# Editing a helical minibinder against flavodoxin

The surface this binder covers on bacterial flavodoxin consists mostly of loops, bordered by short stretches of helix and strand. It mixes aromatic side chains and prolines with small polar residues. All structures and binding outcomes here come from computation, not measurement.

Target sequence: MKTLVAYFSATGTTKRIAEMVAKASKSELFEIKPETPYTPEDLNWQDDKSRSSVEMKDQPDFRPPMAETTPDISEYDRIYVGFPIWWYKAPTIVNTFFEGAEWKGKQVALFATSGSSGIDDAWESLKASAPGAVLVAAKRFSSTAFQDEVDTWVKTM

Starting binder, 91 residues: MSESQEEFIEQMEERLEQYAQLLKSLSESGSASSEERKRIAAQMYEELHDMNMDLEDLLAEMPEEEAEETRKELDGRFSSLTKLILSFAKQ

The predicted pose of the binder on its target:
Amino acid sequence: MKTLVAYFSATGTTKRIAEMVAKASKSELFEIKPETPYTPEDLNWQDDKSRSSVEMKDQPDFRPPMAETTPDISEYDRIYVGFPIWWYKAPTIVNTFFEGAEWKGKQVALFATSGSSGIDDAWESLKASAPGAVLVAAKRFSSTAFQDEVDTWVKTM
Amino acid sequence: MSESQEEFIEQMEERLEQYAQLLKSLSESGSASSEERKRIAAQMYEELHDMNMDLEDLLAEMPEEEAEETRKELDGRFSSLTKLILSFAKQ
């Protein structure tokens, strides 16, 4: 089984967890980078006019452009996809990532970072962007998770 | 409100105050570069968004009147802190 870890991280929190997932699964690592990085003002969730608020609440069909397009995934059997939870969902740049590849028959394992909010609604917001993908796992990690917790999760698959 | 719900809210309030004190300390020291202040602000916004979602989940388990009272009490604290974060990022 050949595997890839793809992740979006606005602040580095998810990046740390994604690196642990890649180590545990012996995966190559791909960063979902926005073409325009998020500034602190963009991340002010209380400002209804902030970029993150507009993208997640007002324009959920908009696809934020990526700096580098989704890699060819034809060689991978399973793709781990990681992101912070924004308004109970994946940031829409993750939809951009999914829409850049063909997912028929591919396994998807989601991981997310949050305080305690679950990952339950994330696949529902993503699955139309990945037609034919098979969700095999979804896991929420604390921002402070250690490598051993990640290793345990990866081994269950 | 259950005892566990009350403890959760108390821990949240304590964390909000700790963030406010950290921002004041960092502002007074003047040691953080413009880039460091931006990184800290972005991280705090992310953590506060997580805390707000955690609060929303907790409130969904309360009677509506009690949830509304709790939300009003905490909204003031969230609003005050997010203004401090923005001011800190722009120093």
């Amino acid at each position: 089984m050949k595997t890839l870890v793809a992740y979006f991280s606005a602040t580095g929190t998810t990046k740390r967890i994604a690196e642990m997932v890649a180590k545990a699964s012996k995966s190559e690592l791909f960063e979902i980078k926005p073409e325009t990085p998020y500034t602190p003002e963009d991340l002010n969730w209380q400002d209804d006019k902030s970029r993150s608020s507009v993208e997640m609440k007002d324009q959920p069909d908009f696809r934020p452009p990526m700096a580098e397009t989704t890699p060819d995934i034809s060689e991978y059997d399973r793709i781990y996809v990681g992101f912070p939870i924004w308004w109970y969902k994946a940031p829409t740049i993750v939809n951009t990532f999914f829409e850049g590849a063909e997912w028929k028959g591919k396994q998807v394992a989601l991981f997310a970072t949050s305080g305690s909010s679950g990952i339950d609604d994330a696949w529902e917001s993503l699955k139309a962007s990945a037609p034919g993908a098979v969700l095999v796992a979804a896991k929420r990690f604390s921002s402070t998770a250690f490598q051993d917790e990640v290793d345990t999760w990866v081994k269950t698959m | 409100m259950s005892e566990s719900q009350e403890e959760f809210i108390e821990q949240m309030e304590e964390r909000l105050e700790q963030y406010a004190q950290l921002l004041k300390s960092l502002s007074e020291s003047g040691s953080a570069s413009s880039e460091e202040r931006k990184r800290i602000a972005a991280q705090m916004y992310e953590e506060l968004h997580d805390m707000n979602m955690d609060l929303e989940d907790l409130l969904a388990e309360m009677p509506e009147e009690e949830a509304e009272e709790t939300r009003k009490e905490l909204d003031g604290r969230f609003s005050s802190l997010t203004k401090l974060i923005l001011s800190f990022a722009k120093q």

The binder's second helix runs across target Thr11 and Thr13, the Pro40 to Trp45 stretch, the Ile85 to Tyr88 loop and the Ser114 to Ser116 loop. Its third helix meets target Glu41, Trp45 and Gln46. Each mutant is built on, and compared with, the baseline: the best design up to that point.

## 1. Ala42→Leu

Binder Ala42, in the second helix, rests against target Pro40. For the Ala42→Leu mutant, predicted affinity declines sharply. No reliable bound arrangement emerges, so the new contacts are unknown. Leucine may be too bulky here in this design, and the baseline stands.

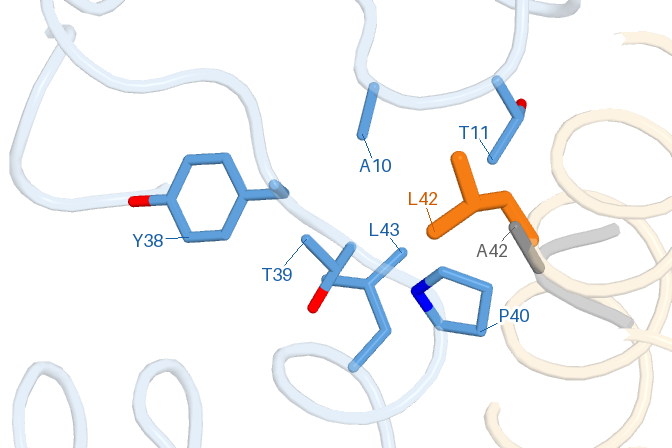
Ala42→Leu near target Thr11, Pro40 and Leu43, with the old side chain gray, the new one orange and target residues blue. Each close-up shows one of several predicted models, with close polar atoms joined by dashes; the text goes by what most predictions agree on, which may be fewer bonds.

## 2. Ala42→Val + Leu48→Val

Binder Ala42 touches target Pro40, while Leu48, further along the helix, lies against target Trp45. With both edits, the binder likely ranks far below the baseline. Its placement on the target is uncertain. Valine favors helices less than either original residue, and could crowd position 42 or fall short of Trp45, but neither edit can be singled out. Both are dropped.

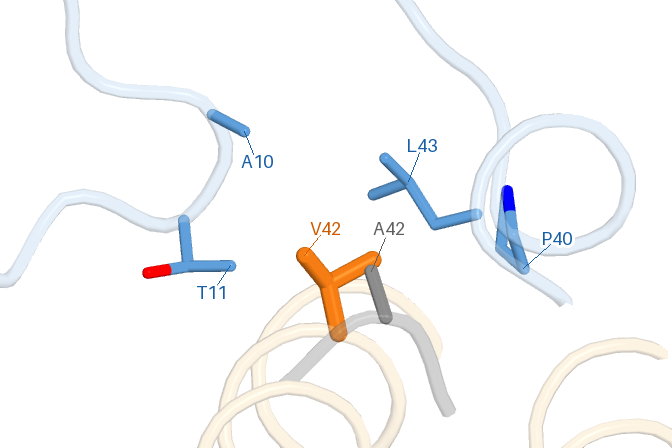
Ala42→Val with target Ala10, Thr11, Pro40 and Leu43.

## 3. Glu46→Tyr + Asn52→Ile

Binder Glu46 hydrogen-bonds to target Thr11 and Thr13, and binder Asn52 contacts target Trp45. The pair of edits is predicted to destabilize the complex severely, and no dependable structure results. Replacing a carboxylate suited to threonine hydroxyls with a large ring could be costly, though the isoleucine may also contribute. Neither is kept.

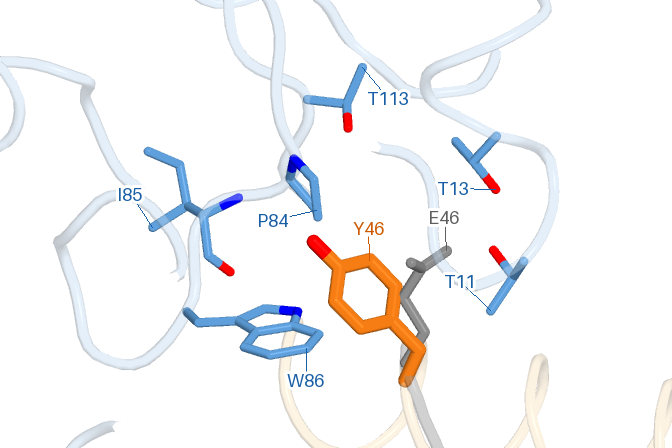
Glu46→Tyr, overlaid on the earlier design's pose, near target Thr11, Thr13 and Trp86.

## 4. Met53→Gln

Binder Met53, in the second helix, lies against target Ile85, Trp87 and Tyr88, and its backbone hydrogen-bonds to Tyr88. Under Met53→Gln, the interface is expected to become stronger.

Glutamine keeps the Tyr88 packing and backbone bond, loses the Ile85 contact, and adds hydrogen bonds to the backbone of target Trp87 and Tyr88. Despite its hydrophobic side chains, this loop offers polar backbone groups, which an amide probably satisfies better than methionine's sulfur can. This mutant becomes the baseline.

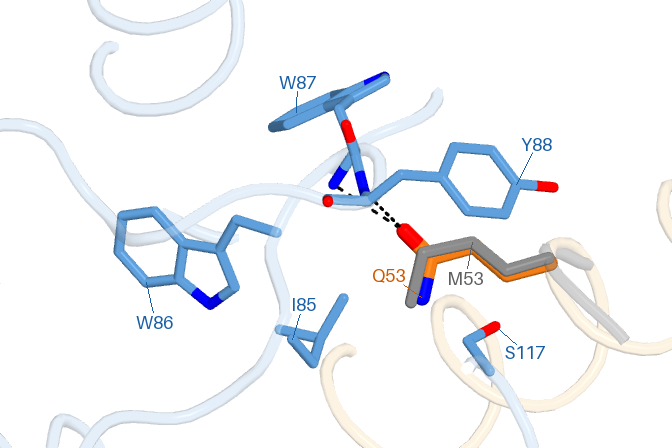
Met53→Gln beside target Ile85, Trp86, Trp87 and Tyr88.

## 5. Ala42→Leu

Binder Ala42 still sits against target Pro40, now in a design carrying Gln53. The modelled interface after Ala42→Leu is plausibly much less stable.

Leucine reaches target Thr39, Pro40 and Leu43, and binder Gln53 gains a hydrogen bond to target Ser117. These added contacts do not explain the loss, although the larger side chain might strain how the helix sits. Alanine stays.

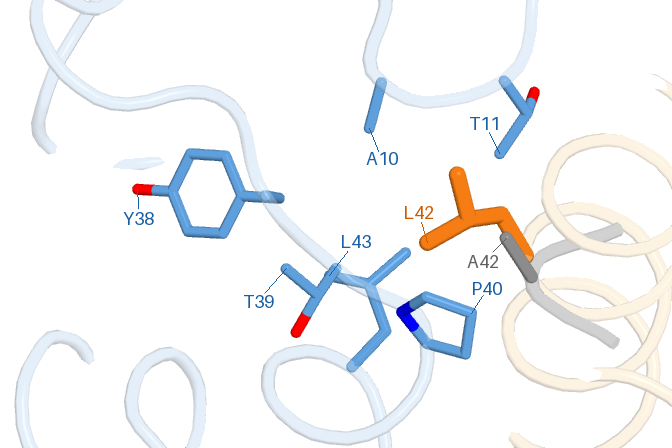
Ala42→Leu among target Thr39, Pro40 and Leu43.

## 6. Tyr45→Arg

Binder Tyr45, in the second helix, covers target Pro40, Leu43 and Asn44. Think of Tyr45→Arg as a large predicted downgrade to binding. The mutant cannot be placed on the target with confidence. A charged group is probably a poor match for the nonpolar proline and leucine, and the edit is discarded.

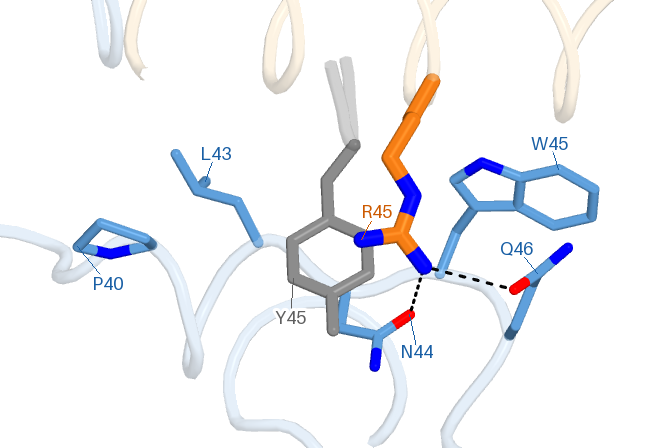
Tyr45→Arg with target Pro40, Leu43, Asn44, Trp45 and Gln46.

## 7. Tyr45→Leu

The same binder tyrosine, lying over target Pro40, Leu43 and Asn44, is changed to leucine. For this mutant, computed affinity improves.

Leu45 keeps the Pro40 and Leu43 contacts, with a backbone hydrogen bond to target Trp45, but lets go of Asn44. Binder Leu86 now reaches target Pro40, while binder Ala42 leaves it. Binder Glu46 loses its bond to target Thr13, and binder Thr82 its packing against target Gln46. Taken with the arginine result, this suggests that a compact hydrophobic side chain lets the helices settle more comfortably. Leu45 joins the baseline.

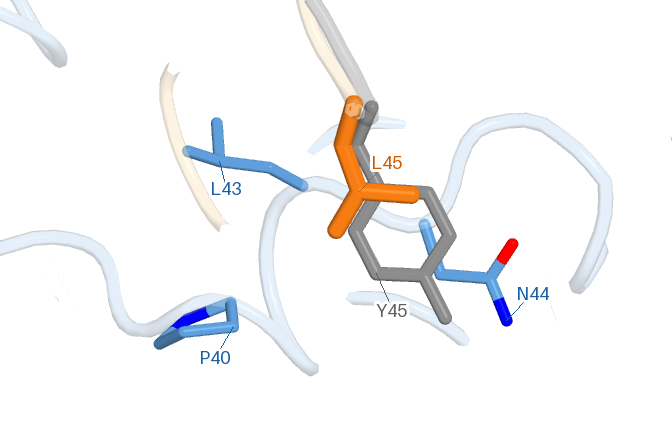
Tyr45→Leu next to target Pro40, Leu43 and Asn44.

## 8. Asp50→Phe + Thr82→Ile

Binder Asp50, in the second helix, touches target Ser114 and Gly115. Binder Thr82, in the third, hydrogen-bonds to target Gln46. With both edits, the design likely ranks above the baseline as a binder.

Phe50 lies against target Pro84, Thr113 and Ser114, and Ile82 trades the hydrogen bond for packing against target Trp45 and Gln46. Elsewhere, binder Glu47 bonds to target Ser143, binder His49 touches target Trp86, and the backbone of binder Asp75 bonds to target Gln46. Binder Gln53 loses its bond to the target Tyr88 backbone. Burying more nonpolar surface is a plausible cause of the gain, but the credit cannot be divided. Both edits carry forward.

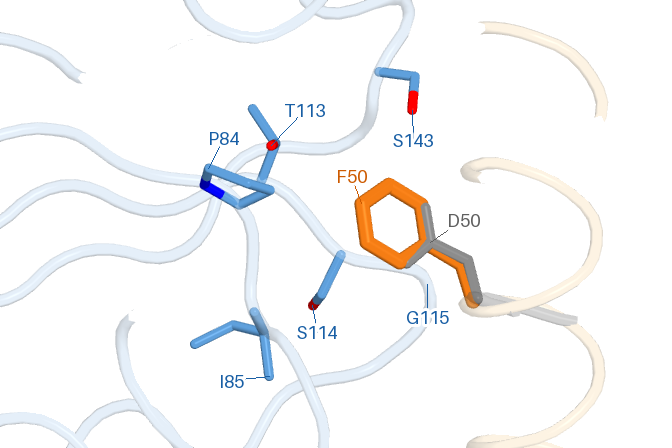
Asp50→Phe near target Pro84, Thr113, Ser114 and Gly115.

## 9. Ala42→Leu

In the current baseline, binder Ala42 contacts target Thr11 rather than Pro40. Here Ala42→Leu is predicted to leave the complex about as stable as before.

Leucine touches target Thr11, Thr39, Pro40 and Leu43. Binder Glu46 gains a bond to target Trp86, while binder Lys38 loses contact with target Pro40. The intervening edits, perhaps the smaller residue at binder position 45, may have made room for a side chain that previously fared badly. With no clear gain, alanine remains.

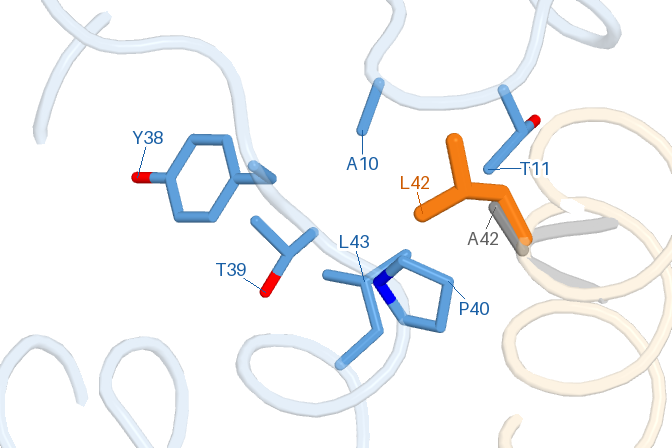
Ala42→Leu with target Thr11, Thr39, Pro40 and Leu43.

## 10. Ser33→Thr

Binder Ser33 sits in a loop and has no lasting contact with the target. Under Ser33→Thr, the modelled interface becomes neither stronger nor weaker. Threonine also stays clear of the target, so its extra methyl group presumably has nothing to act on. The baseline is unchanged.

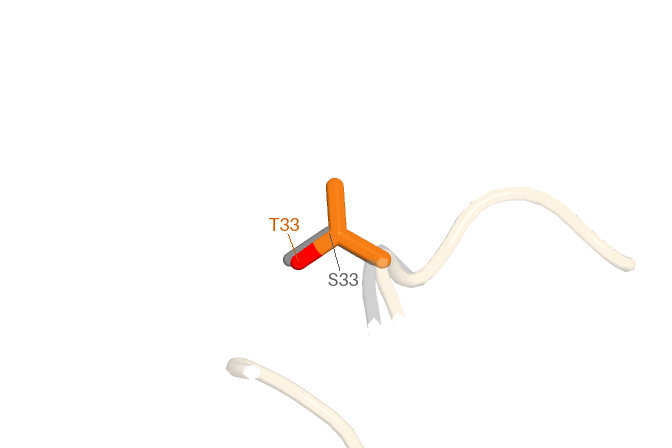
Ser33→Thr, with no target residue near enough to draw.

## 11. Gln43→Val

Binder Gln43, in the second helix, now leans on target Thr11 without its initial hydrogen bonds. The computed interface after Gln43→Val is plausibly as stable as before. Valine keeps that contact, suggesting that the amide contributes little here. The edit is not adopted.

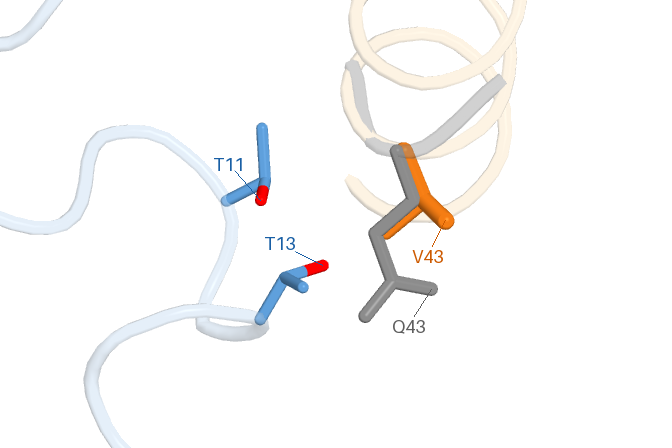
Gln43→Val beside target Thr11 and Thr13.

## 12. Asp57→Leu

Binder Asp57, late in the second helix, hydrogen-bonds to target Tyr88. Think of Asp57→Leu as a neutral edit for predicted binding. Leucine rests against target Tyr88 and Ser117. Tyrosine offers both a hydroxyl and a ring, so the new packing may roughly offset the lost bond. Aspartate stays.

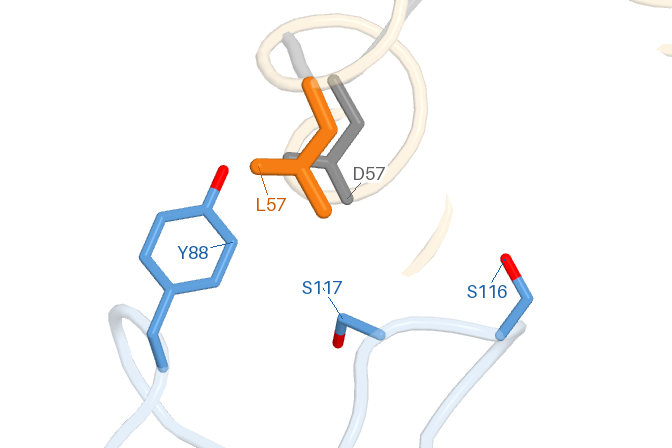
Asp57→Leu with target Tyr88, Ser116 and Ser117.

## 13. Ala41→Asn

Binder Ala41, early in the second helix, sits against target Pro40. For the Ala41→Asn mutant, predicted affinity declines. Asparagine only grazes the proline. Its polar amide probably suits that nonpolar ring less well than a methyl group does, and it is also a poorer helix former. The baseline keeps alanine.

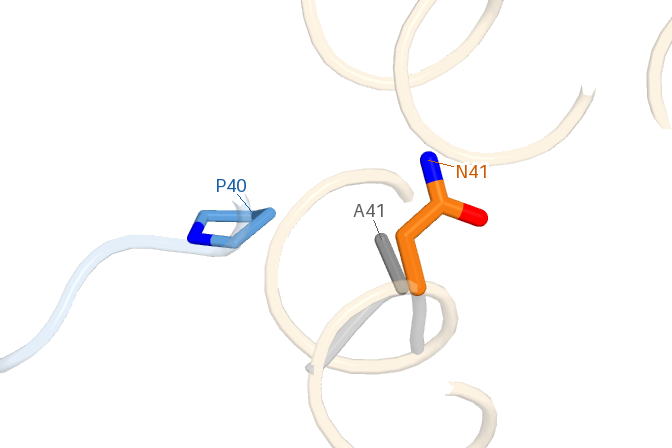
Ala41→Asn next to target Pro40.

## 14. Asp75→Asn

Binder Asp75, in the third helix, hydrogen-bonds through its backbone to target Gln46. With Asp75→Asn, the binder likely ranks alongside the baseline. The bond persists, as one would expect when it does not involve the edited side chain. Binder Glu46 also bonds to target Trp86, without evident benefit. The edit is set aside.

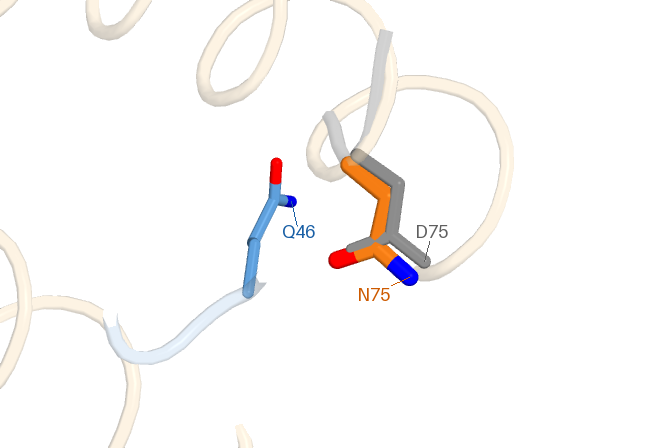
Asp75→Asn near target Gln46.

## 15. Ser2→Thr

Binder Ser2 lies in the loop at the start of the chain, without steady contact with the target. Ser2→Thr leaves the predicted stability of the complex essentially unchanged. Threonine finds no partner either, which probably explains the lack of effect. Serine is retained.

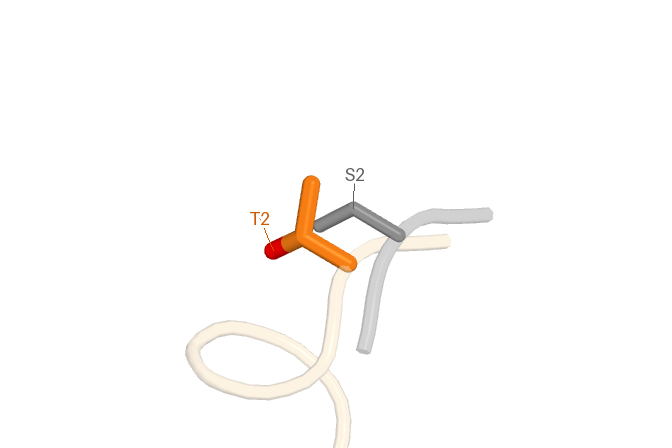
Ser2→Thr, with no target residue within drawing range.

## 16. Gln43→Met + Lys90→Arg

Binder Gln43 contacts target Thr11, and binder Lys90, at the end of the third helix, just brushes target Glu41. Under these edits, the interface is expected to be neither stronger nor weaker.

Methionine keeps the Thr11 contact, arginine forms a salt bridge with Glu41, and binder Glu46 bonds to target Trp86. A charge pair at the rim may gain little because water competes for both partners. Neither edit is kept.

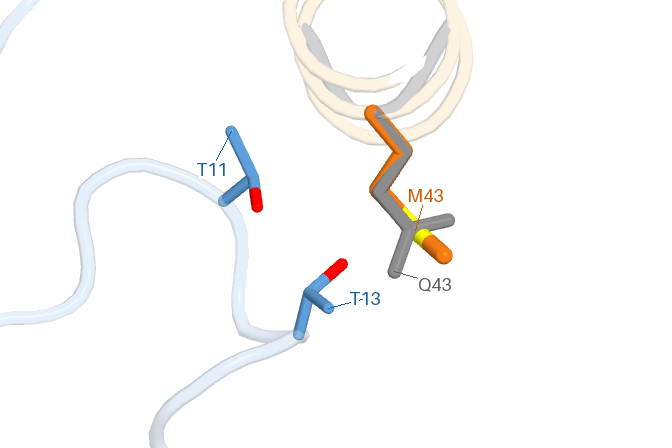
Gln43→Met beside target Thr11 and Thr13.

## 17. Glu47→Lys + Asn52→His

In the second helix, binder Glu47 hydrogen-bonds to target Ser143, and binder Asn52 touches target Trp45. The modelled interface after both edits is plausibly as stable as before.

Lysine has no persistent target contact, while histidine stays against Trp45. Binder Glu46 regains its bond to target Thr13, and binder Leu86 reaches target Asn44. The Ser143 bond may be dispensable, or these gains may mask its loss. The baseline stands.

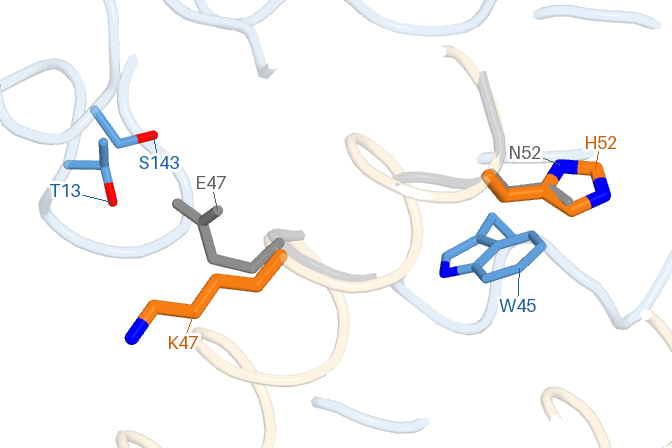
Glu47→Lys + Asn52→His with target Thr13, Trp45 and Ser143.

## 18. Arg39→Gln

Binder Arg39, early in the second helix, makes only glancing contact with target Thr11. Think of Arg39→Gln as neutral for predicted binding. Glutamine hydrogen-bonds to the Thr11 backbone, but that bond may simply replace one to water. The edit is not carried forward.

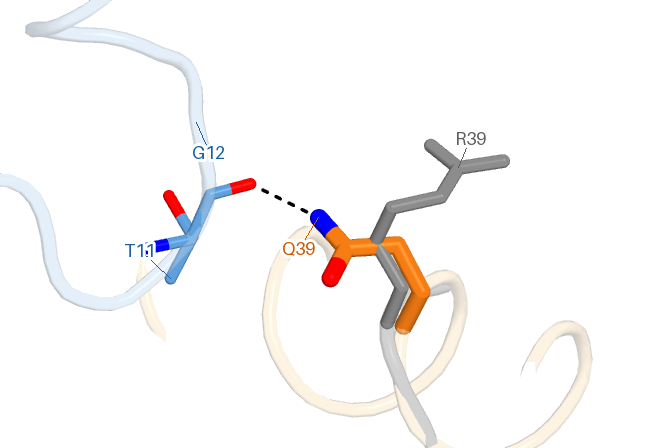
Arg39→Gln near target Thr11 and Gly12.

## The resulting design

The best design overall is mutant 8, carrying Tyr45→Leu + Asp50→Phe + Met53→Gln + Thr82→Ile. It is predicted to bind far better than the starting design, and its interface is modelled with confidence.

Final binder: MSESQEEFIEQMEERLEQYAQLLKSLSESGSASSEERKRIAAQMLEELHFMNQDLEDLLAEMPEEEAEETRKELDGRFSSLIKLILSFAKQ

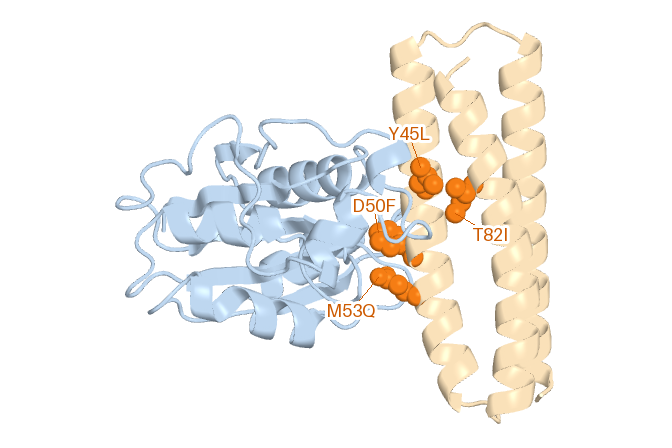
The whole final complex, with the target pale blue, the binder pale orange and side chains that differ from the start as orange spheres.

## What this target wants from a binder

The predictions favor nonpolar side chains around target Pro40 and Leu43: leucine at binder position 45 and alanine at 41, with Leu86 and Ala89 reaching Pro40 from the third helix. Target Trp45 is surrounded by binder Leu48, His49, Asn52, Phe78 and Ile82, although none is tested alone. Phe50, against target Pro84 and Thr113, is favored in combination with Ile82.

Polar groups appear most useful where they meet the target's loops directly. The clearest case is glutamine at binder position 53, bonding to the target Trp87 backbone. Binder Glu46 and Asp54 retain bonds to target Thr11 and Ser116 respectively, though their individual value is not isolated.

The predictions argue against arginine at binder position 45 and asparagine at 41, and against the pairs Val42 with Val48 and Tyr46 with Ile52. Alanine is the safer choice at 42, where leucine is tolerated only after other edits. Positions 43 and 57 accept polar or hydrophobic side chains, and extra hydrogen bonds or a salt bridge at the rim bring no clear predicted gain.